# Designing a minibinder against a Streptomycetaceae anti-anti-sigma factor

A tyrosine on a loop marks one end of the binding site on this anti-anti-sigma factor from Streptomycetaceae. From there the site runs across hydrophobic and small polar side chains, mostly on helices, to a group of threonines, with charged residues along the edges. All structures and binding effects described here come from calculation, and none has been measured.

Target sequence: MTTSSDPRSSSSSTAPATGSVHDLLLTVRGELDYASSPELLDQAAEALHHRGESTDMAVDCQELTFIDSVGLSALLEIHRDAAAVGVAVHVTGVGPRLEKILRTTGTYTHLTGHDPTEPTD

Starting binder, 88 residues: SDDIKDIFEFFAGFLQIVIKKVKKKELSIKEIERLRRAIPYDIEFLEFIIKKNKNKDIKKVIKKLAKEAKKYNPIVIKLLEKKKKKKQ

Computed backbone of the complex, before any changes:
């Protein structure tokens, strides 16, 4: 019937889903390593500085082609810096190699935010 | 394949970069500052893995790498101090 007749609380209900307000996004393309990590760290710091009301950040690694341990340490630093200001970080687009490293090291849930009890099969 | 070998190679790669950079005669102050920042964070990550990981063989490899990386922290600090004195 008439959900459109609710003007009081409805101001917030007509907005797009909260995704656009709570979606800080960093995209990693190519190599994430000793040479490229400072740029990503700077981008993360800037996004967190201008976060407004955002409480979530995705670090999209879908186009990542190479990562070394410094690159992974940068992701942990971003995660820690974001948590200090109330922003949850989720590394997404994790390819098979990075996933294996994260699972073998025991850092998968910490960086991806996936519940370790999630069914894998 | 060999998961232990893959983990060693993944984390040893940064150490190889550190060694190569430290041997470079014309390392700029900016490059040295990057090393100085990166080495402690890499060590902290290795220590995080050691604390959380349940696999004895993984922990043993990571401990070895952390021990080697720690040797370079004071070397890079001294290199930075030397460059700053030379630079005026």
């Amino acid at each position: 019937m008439t959900t459109s007749s609710d003007p009081r609380s409805s101001s917030s209900s007509t907005a797009p889903a909260t995704g656009s307000v709570h979606d800080l996004l960093l995209t990693v393309r190519g190599e994430l390593d000793y040479a490229s990590s400072p740029e990503l760290l700077d981008q993360a710091a800037e996004a967190l500085h201008h976060r407004g009301e955002s409480t979530d950040m995705a670090v999209d690694c879908q186009e990542l082609t190479f990562i070394d341990s410094v690159g992974l340490s940068a992701l942990l630093e971003i995660h820690r810096d974001a948590a200090a200001v109330g922003v949850a970080v989720h590394v997404t687009g994790v390819g098979p190699r990075l996933e294996k490293i994260l699972r073998t090291t025991g850092t998968y849930t910490h960086l991806t935010g996936h519940d370790p009890t999630e069914p894998t099969d | 394949s060999d998961d232990i070998k893959d983990i060693f190679e993944f984390f040893a790669g940064f150490l190889q970069i550190v060694i190569k950079k430290v041997k470079k005669k014309e390392l700029s102050i900016k490059e040295i500052e990057r090393l100085r920042r990166a080495i402690p964070y890499d060590i902290e990550f290795l220590e995080f893995i050691i604390k959380k990981n349940k696999n004895k063989d993984i922990k043993k490899v990571i401990k070895k790498l952390a021990k080697e990386a720690k040797k370079y922290n004071p070397i890079v600090i001294k290199l930075l101090e030397k460059k700053k004195k030379k630079k005026q």

Each variant carries mutations in the binder and is compared with the incumbent, the best design up to that point.

## The threonine end of the site

Lysine 52 to asparagine changes a residue on the binder's second helix that only grazes the target's Gly106. Computed binding goes up, and this variant becomes the incumbent. Asn52 has no lasting contact with the target, although binder Ala38 now meets target Val70. The contacts offer no clear explanation for the gain.

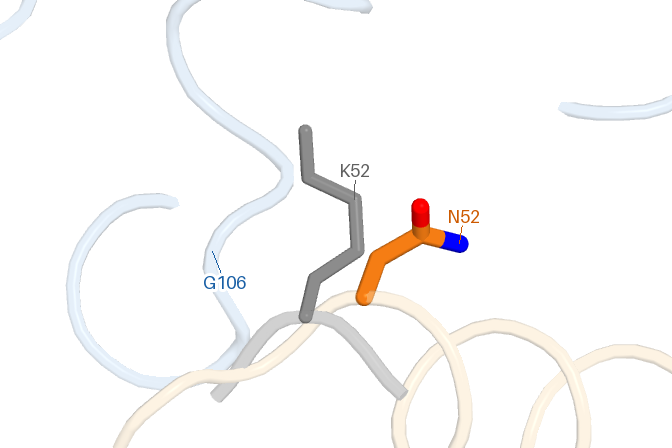
Lysine 52 to asparagine near target Gly106, with the old side chain gray, the new one orange and target residues blue. Throughout, dashed lines are the polar contacts of just the one model drawn; a bond that most other predictions lack is treated as absent in the text.

Binder Phe11, on the first helix, rests against target Ser69 and Thr105. Mutating phenylalanine 11 to glutamine gives a poorer predicted binder. Gln11 only brushes those residues, suggesting that a flexible amide fills the space less well than the ring.

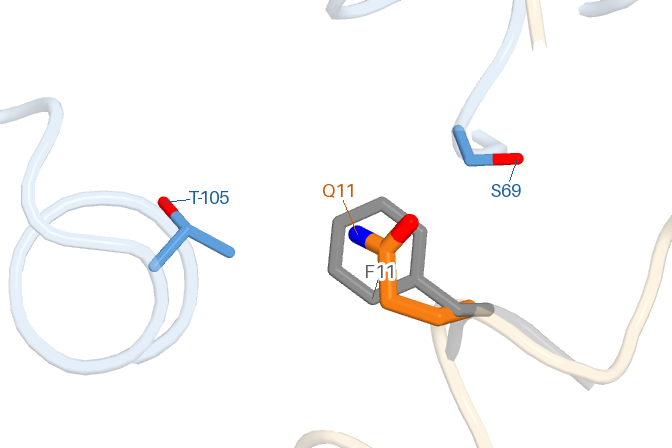
Phenylalanine 11 to glutamine, with target Ser69 and Thr105.

Phenylalanine 11 to histidine puts a different ring at the same contact with target Ser69 and Thr105. Computed binding goes down sharply, and the binder can no longer be placed reliably on the target. A smaller, polar ring apparently cannot stand in for phenylalanine.

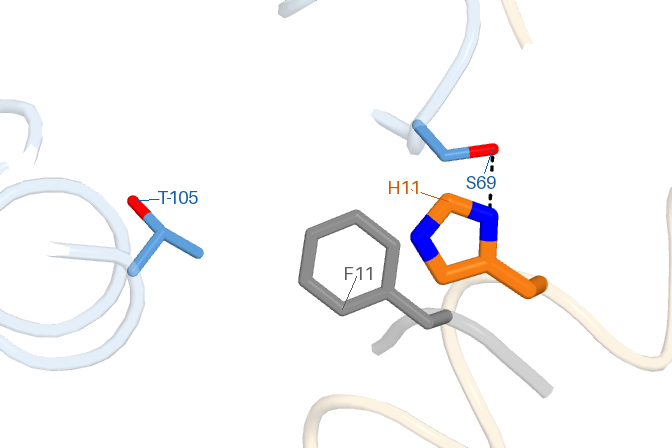
Phenylalanine 11 to histidine beside target Ser69 and Thr105.

## The first helix and the target's loops

Binder Phe10 lies among target Ile67, Asp68, Ser69, Leu72 and Ile101. With phenylalanine 10 to leucine, computed binding goes down. Leu10 adds a backbone hydrogen bond to target Ser69 but misses Leu72, while binder Phe11 and Phe48 lose target Thr105 and Thr107, respectively. The cost may lie in this wider loosening more than in the missing ring.

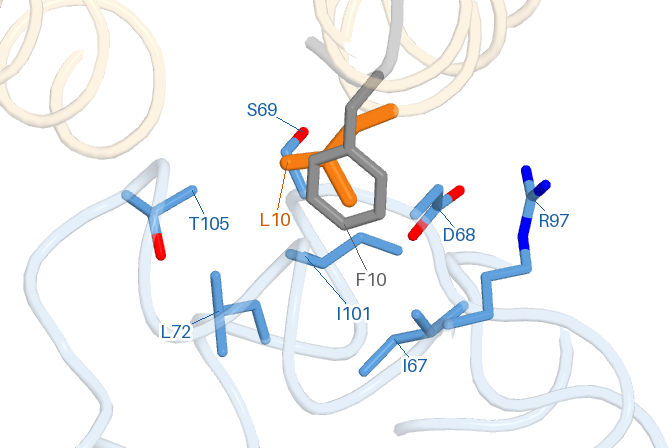
Phenylalanine 10 to leucine among target Ile67, Asp68, Ser69, Leu72 and Ile101.

Phenylalanine 14 to methionine replaces a binder ring that touches both target Val70 and the loop tyrosine, Tyr34. The variant is a poorer predicted binder. Met14 reaches only Val70, and binder Asp42 loses its hydrogen bond to target Ser69. A flat ring probably spans the gap between tyrosine and valine better than a flexible chain.

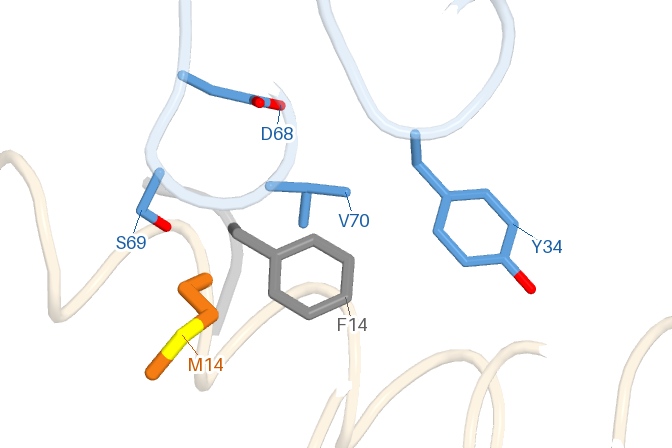
Phenylalanine 14 to methionine, with target Tyr34 and Val70.

## Around target Thr104 to His110

The next variant combines phenylalanine 48 to tyrosine with isoleucine 49 to methionine. Binder Phe48 touches target Leu76, Thr107 and His110, and Ile49 touches Thr105. Computed binding goes down. Met49 keeps its contact, but Tyr48 holds none, and binder Asn53 loses its hydrogen bond to the backbone of target Thr104. The hydroxyl may fit badly, though the two mutations cannot be judged separately.

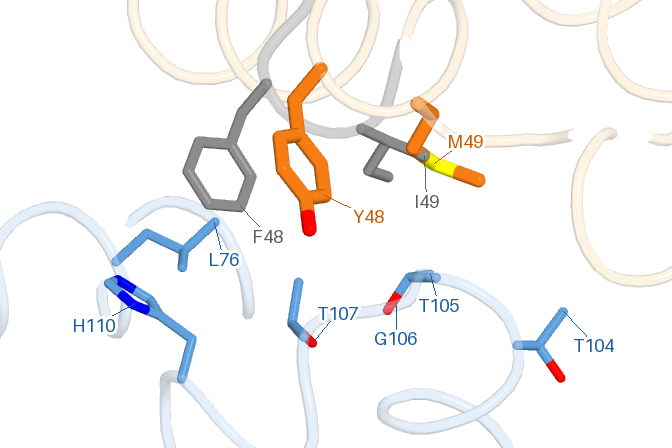
Phenylalanine 48 to tyrosine and isoleucine 49 to methionine, near target Leu76, Thr105, Thr107 and His110.

Isoleucine 7 to threonine alters a binder side chain that leans on target Thr104. The result is a poorer predicted binder. Thr7 scarcely reaches its partner, so the longer, nonpolar isoleucine probably covers the target threonine's methyl group better.

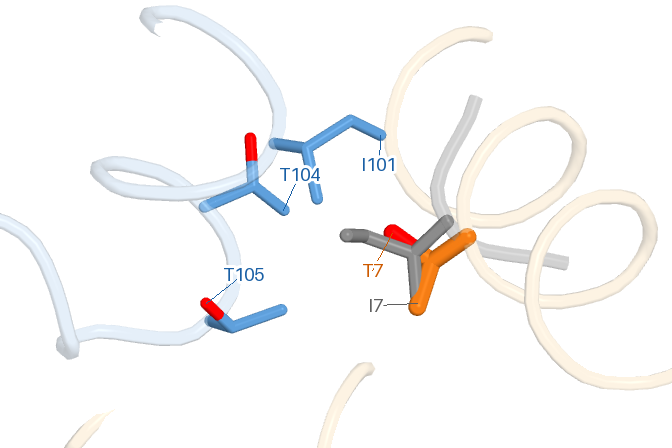
Isoleucine 7 to threonine beside target Thr104.

## The face of the second helix

Binder Phe45 sits against target Leu72, Ser73, Leu76 and Thr107. After mutation of phenylalanine 45 to asparagine, computed binding is about the same, and the incumbent stays. Asn45 touches target Ser73 and Leu76 and forms a hydrogen bond to the serine. That bond may offset the lost nonpolar contact, and the ring appears dispensable.

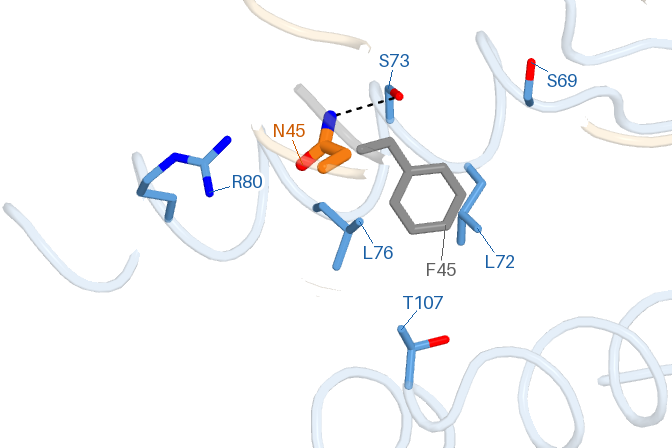
Phenylalanine 45 to asparagine, with target Leu72, Ser73, Leu76 and Thr107.

Arginine 34 to tyrosine is paired with tyrosine 41 to isoleucine. Binder Arg34 touches target Tyr34 and Ala35, while binder Tyr41 touches target Leu41 and makes hydrogen bonds with Glu77 and Ser73. Computed binding goes down. The binder's new tyrosine meets target Tyr34 and Pro38, but Ile41 touches only Ser73. Losing the bond to Glu77 is a plausible cost, although neither mutation is tested alone.

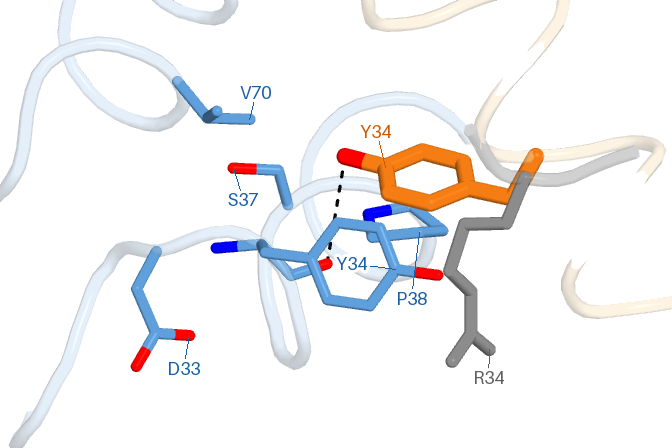
Arginine 34 to tyrosine near target Tyr34 and Pro38, with the old binder laid onto the new pose.

Leucine 35 to methionine changes another binder contact with target Tyr34. Computed binding holds level, and the mutation is not kept. Met35 has no persistent partner on the target, so the leucine's contact seems to contribute little.

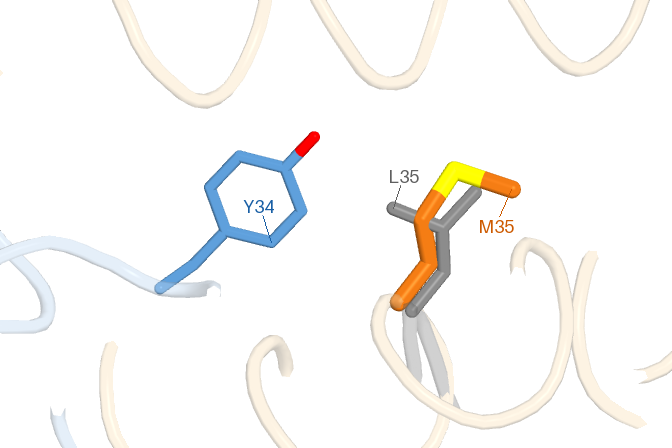
Leucine 35 to methionine beside target Tyr34.

## The rings of the first helix

Phenylalanine 10 to aspartate and phenylalanine 14 to threonine come together. Binder Phe10 occupies the patch around target Ile67, Leu72 and Ile101, and Phe14 spans target Tyr34 and Val70. This is a far poorer predicted binder, with no dependable bound arrangement. Removing both rings probably leaves too little nonpolar surface to seat the helix.

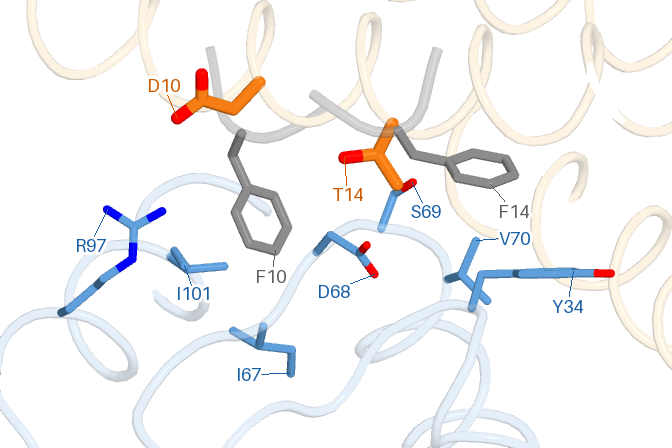
Phenylalanine 10 to aspartate and phenylalanine 14 to threonine, with target Tyr34, Ile67, Val70 and Ile101.

Phenylalanine 11 to tyrosine adds a hydroxyl to the binder ring lying on target Ser69 and Thr105. Computed binding goes down. Tyr11 retains Thr105 but loses Ser69. Together with glutamine and histidine, this suggests that the spot suits a ring with no polar group.

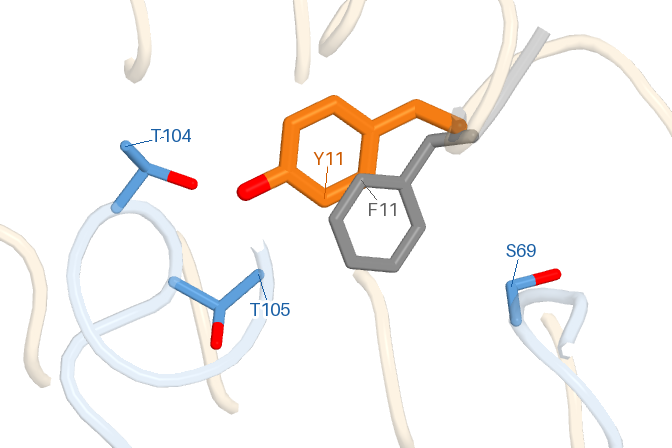
Phenylalanine 11 to tyrosine beside target Ser69 and Thr105.

Phenylalanine 10 to aspartate now appears alone, replacing the ring that touches target Ile67, Asp68, Ser69, Leu72 and Ile101. Computed binding is essentially unchanged, and the incumbent remains. Asp10 gives up those contacts for a salt bridge with target Arg97, which may compensate in a way leucine cannot. The earlier double mutation therefore probably suffers from Thr14 or from the combination.

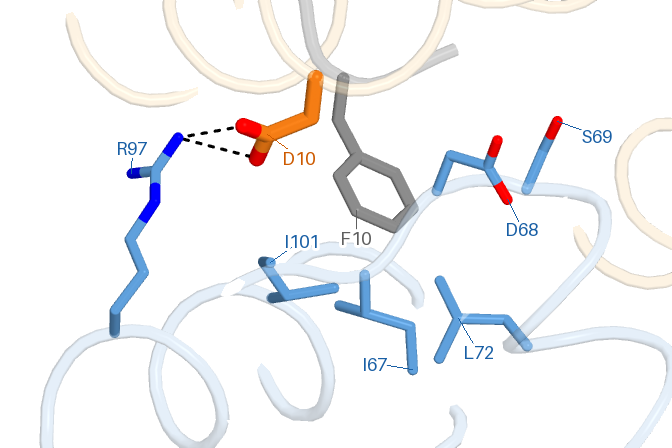
Phenylalanine 10 to aspartate, with target Ile67, Leu72, Arg97 and Ile101.

At the binder's contact with target Tyr34 and Val70, phenylalanine 14 to histidine yields a poorer predicted binder. His14 touches only the tyrosine, and binder Ile17 loses its own contact with that residue. Methionine keeps one partner and histidine the other, so reaching both seems to matter.

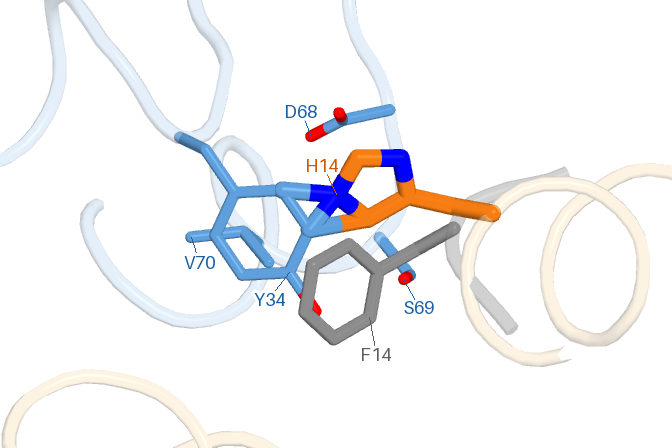
Phenylalanine 14 to histidine, with target Tyr34 and Val70.

## The patch at target Leu72 and Leu76

Phenylalanine 45 to leucine returns to the binder position facing target Leu72, Ser73, Leu76 and Thr107. Computed binding goes up by a large margin, and this variant becomes the incumbent, carrying Asn52 with it. Leu45 gives up Thr107, keeps the others and adds target Ser69. Some contacts elsewhere lapse, including binder Asp3's salt bridge with target Lys100. Since asparagine is tolerated too, the ring may be bulkier than this patch needs, while leucine combines smaller size with a nonpolar match for the target's leucines.

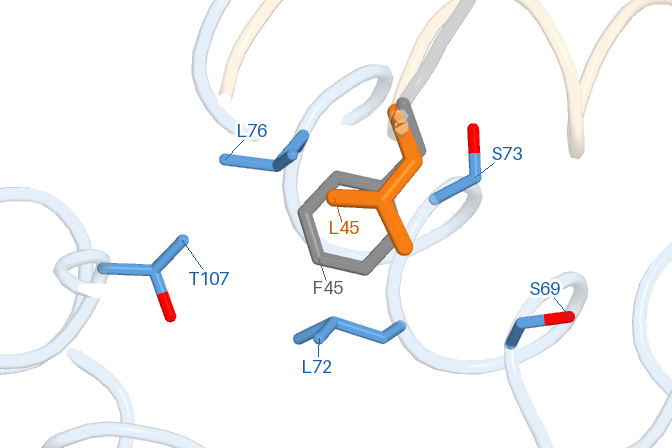
Phenylalanine 45 to leucine among target Ser69, Leu72, Ser73, Leu76 and Thr107.

## Target Tyr34, Ser69 and Thr104

Glutamate 31 to arginine reverses the charge of a binder residue that has no regular target contact. Computed binding stays about where it was, and the mutation is dropped. Arg31 finds no partner either, which probably explains the indifference.

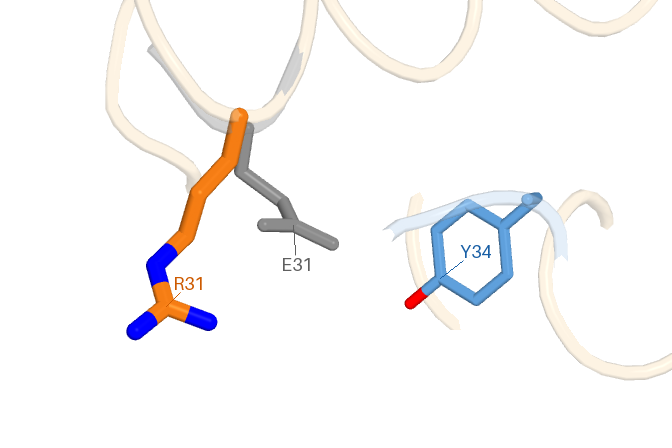
Glutamate 31 to arginine, shown with target Tyr34.

Phenylalanine 14 to tyrosine extends the binder ring between target Tyr34 and Val70. The variant is a much poorer predicted binder. Tyr14 keeps both contacts, and although binder Leu35 loses target Tyr34, that hardly explains so large a drop. The hydroxyl may be crowded or buried without a partner.

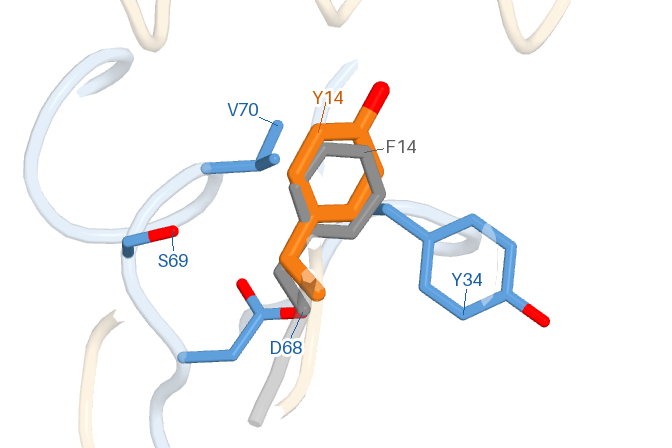
Phenylalanine 14 to tyrosine, with target Tyr34 and Val70.

Glutamate 31 to aspartate is combined with isoleucine 58 to tyrosine. Binder Glu31 stays clear of the target, and Ile58, on the third helix, just skims target Thr104. Computed binding goes down steeply. Asp31 makes no lasting contact, while Tyr58 gains a hydrogen bond to the backbone of Thr104. The contacts do not account for the loss. Tyrosine's bulk or aspartate's weaker helix preference could disturb the binder itself.

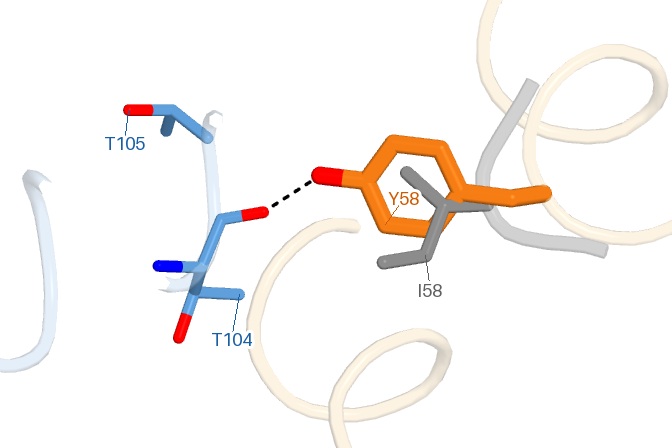
Isoleucine 58 to tyrosine beside target Thr104 and Thr105.

Arginine 34 to tryptophan comes with aspartate 42 to asparagine. Binder Arg34 touches target Tyr34 and Ala35, and Asp42 forms a hydrogen bond with target Ser69. Computed binding goes up, and both mutations enter the incumbent. Trp34 covers target Tyr34, Ser37, Pro38, Leu41 and Val70 and makes a hydrogen bond to the tyrosine's backbone. Asn42 bonds to both the side chain and backbone of Ser69. A broad indole plausibly suits this largely nonpolar surface, and an amide can donate hydrogen bonds as well as accept them, but the credit cannot be divided.

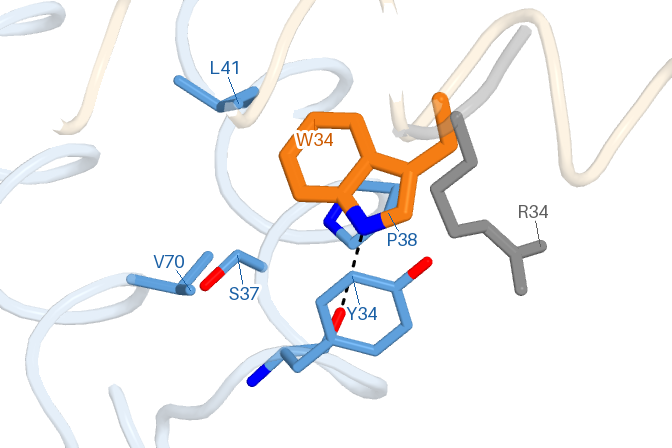
Arginine 34 to tryptophan near target Tyr34, Ser37, Pro38, Leu41 and Val70, with the old binder laid onto the new pose.

## The whole interface

That last variant is the best overall. With Trp34, Asn42, Leu45 and Asn52, it is a far better predicted binder than the starting design, and its interface is modelled with confidence.

Final binder: SDDIKDIFEFFAGFLQIVIKKVKKKELSIKEIEWLRRAIPYNIELLEFIIKNNKNKDIKKVIKKLAKEAKKYNPIVIKLLEKKKKKKQ

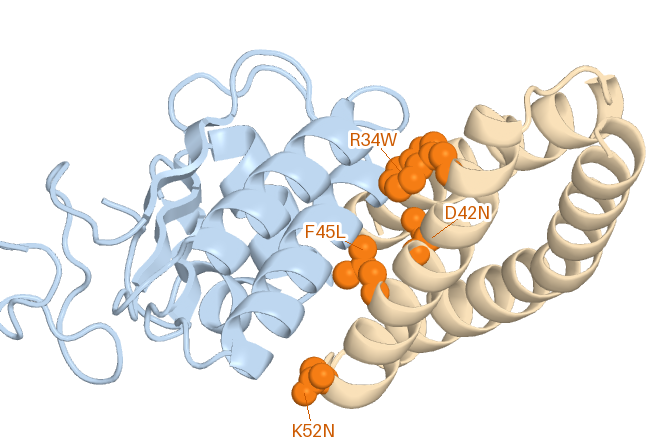
The final complex, with the target pale blue, the binder pale orange and side chains that differ from the start as orange spheres.

On the binder's first helix, the predictions favor phenylalanine at position 11, against target Ser69 and Thr105, and at position 14, between target Tyr34 and Val70. They disfavor every replacement tried at either position, even tyrosine. Binder position 7 does better with isoleucine than threonine. Position 10 accepts phenylalanine or an aspartate paired with target Arg97, but does worse with leucine.

On the second helix, the clearest predicted gain is leucine at position 45, facing target Leu72 and Leu76. Binder Trp34 and Asn42 are favored as a pair, and Asn52 is preferred to lysine. Binder Tyr41, Phe48, Ile49 and Ile58 look worth keeping, though each is changed only alongside another mutation. Positions 31 and 35 show little response to the single mutations tried.

Overall, the predictions favor well-fitted nonpolar side chains across the middle of the site, with a neutral hydrogen-bonding partner for target Ser69. They argue against adding polar groups at binder positions 11 and 14, or assuming that an extra hydrogen bond will pay for itself.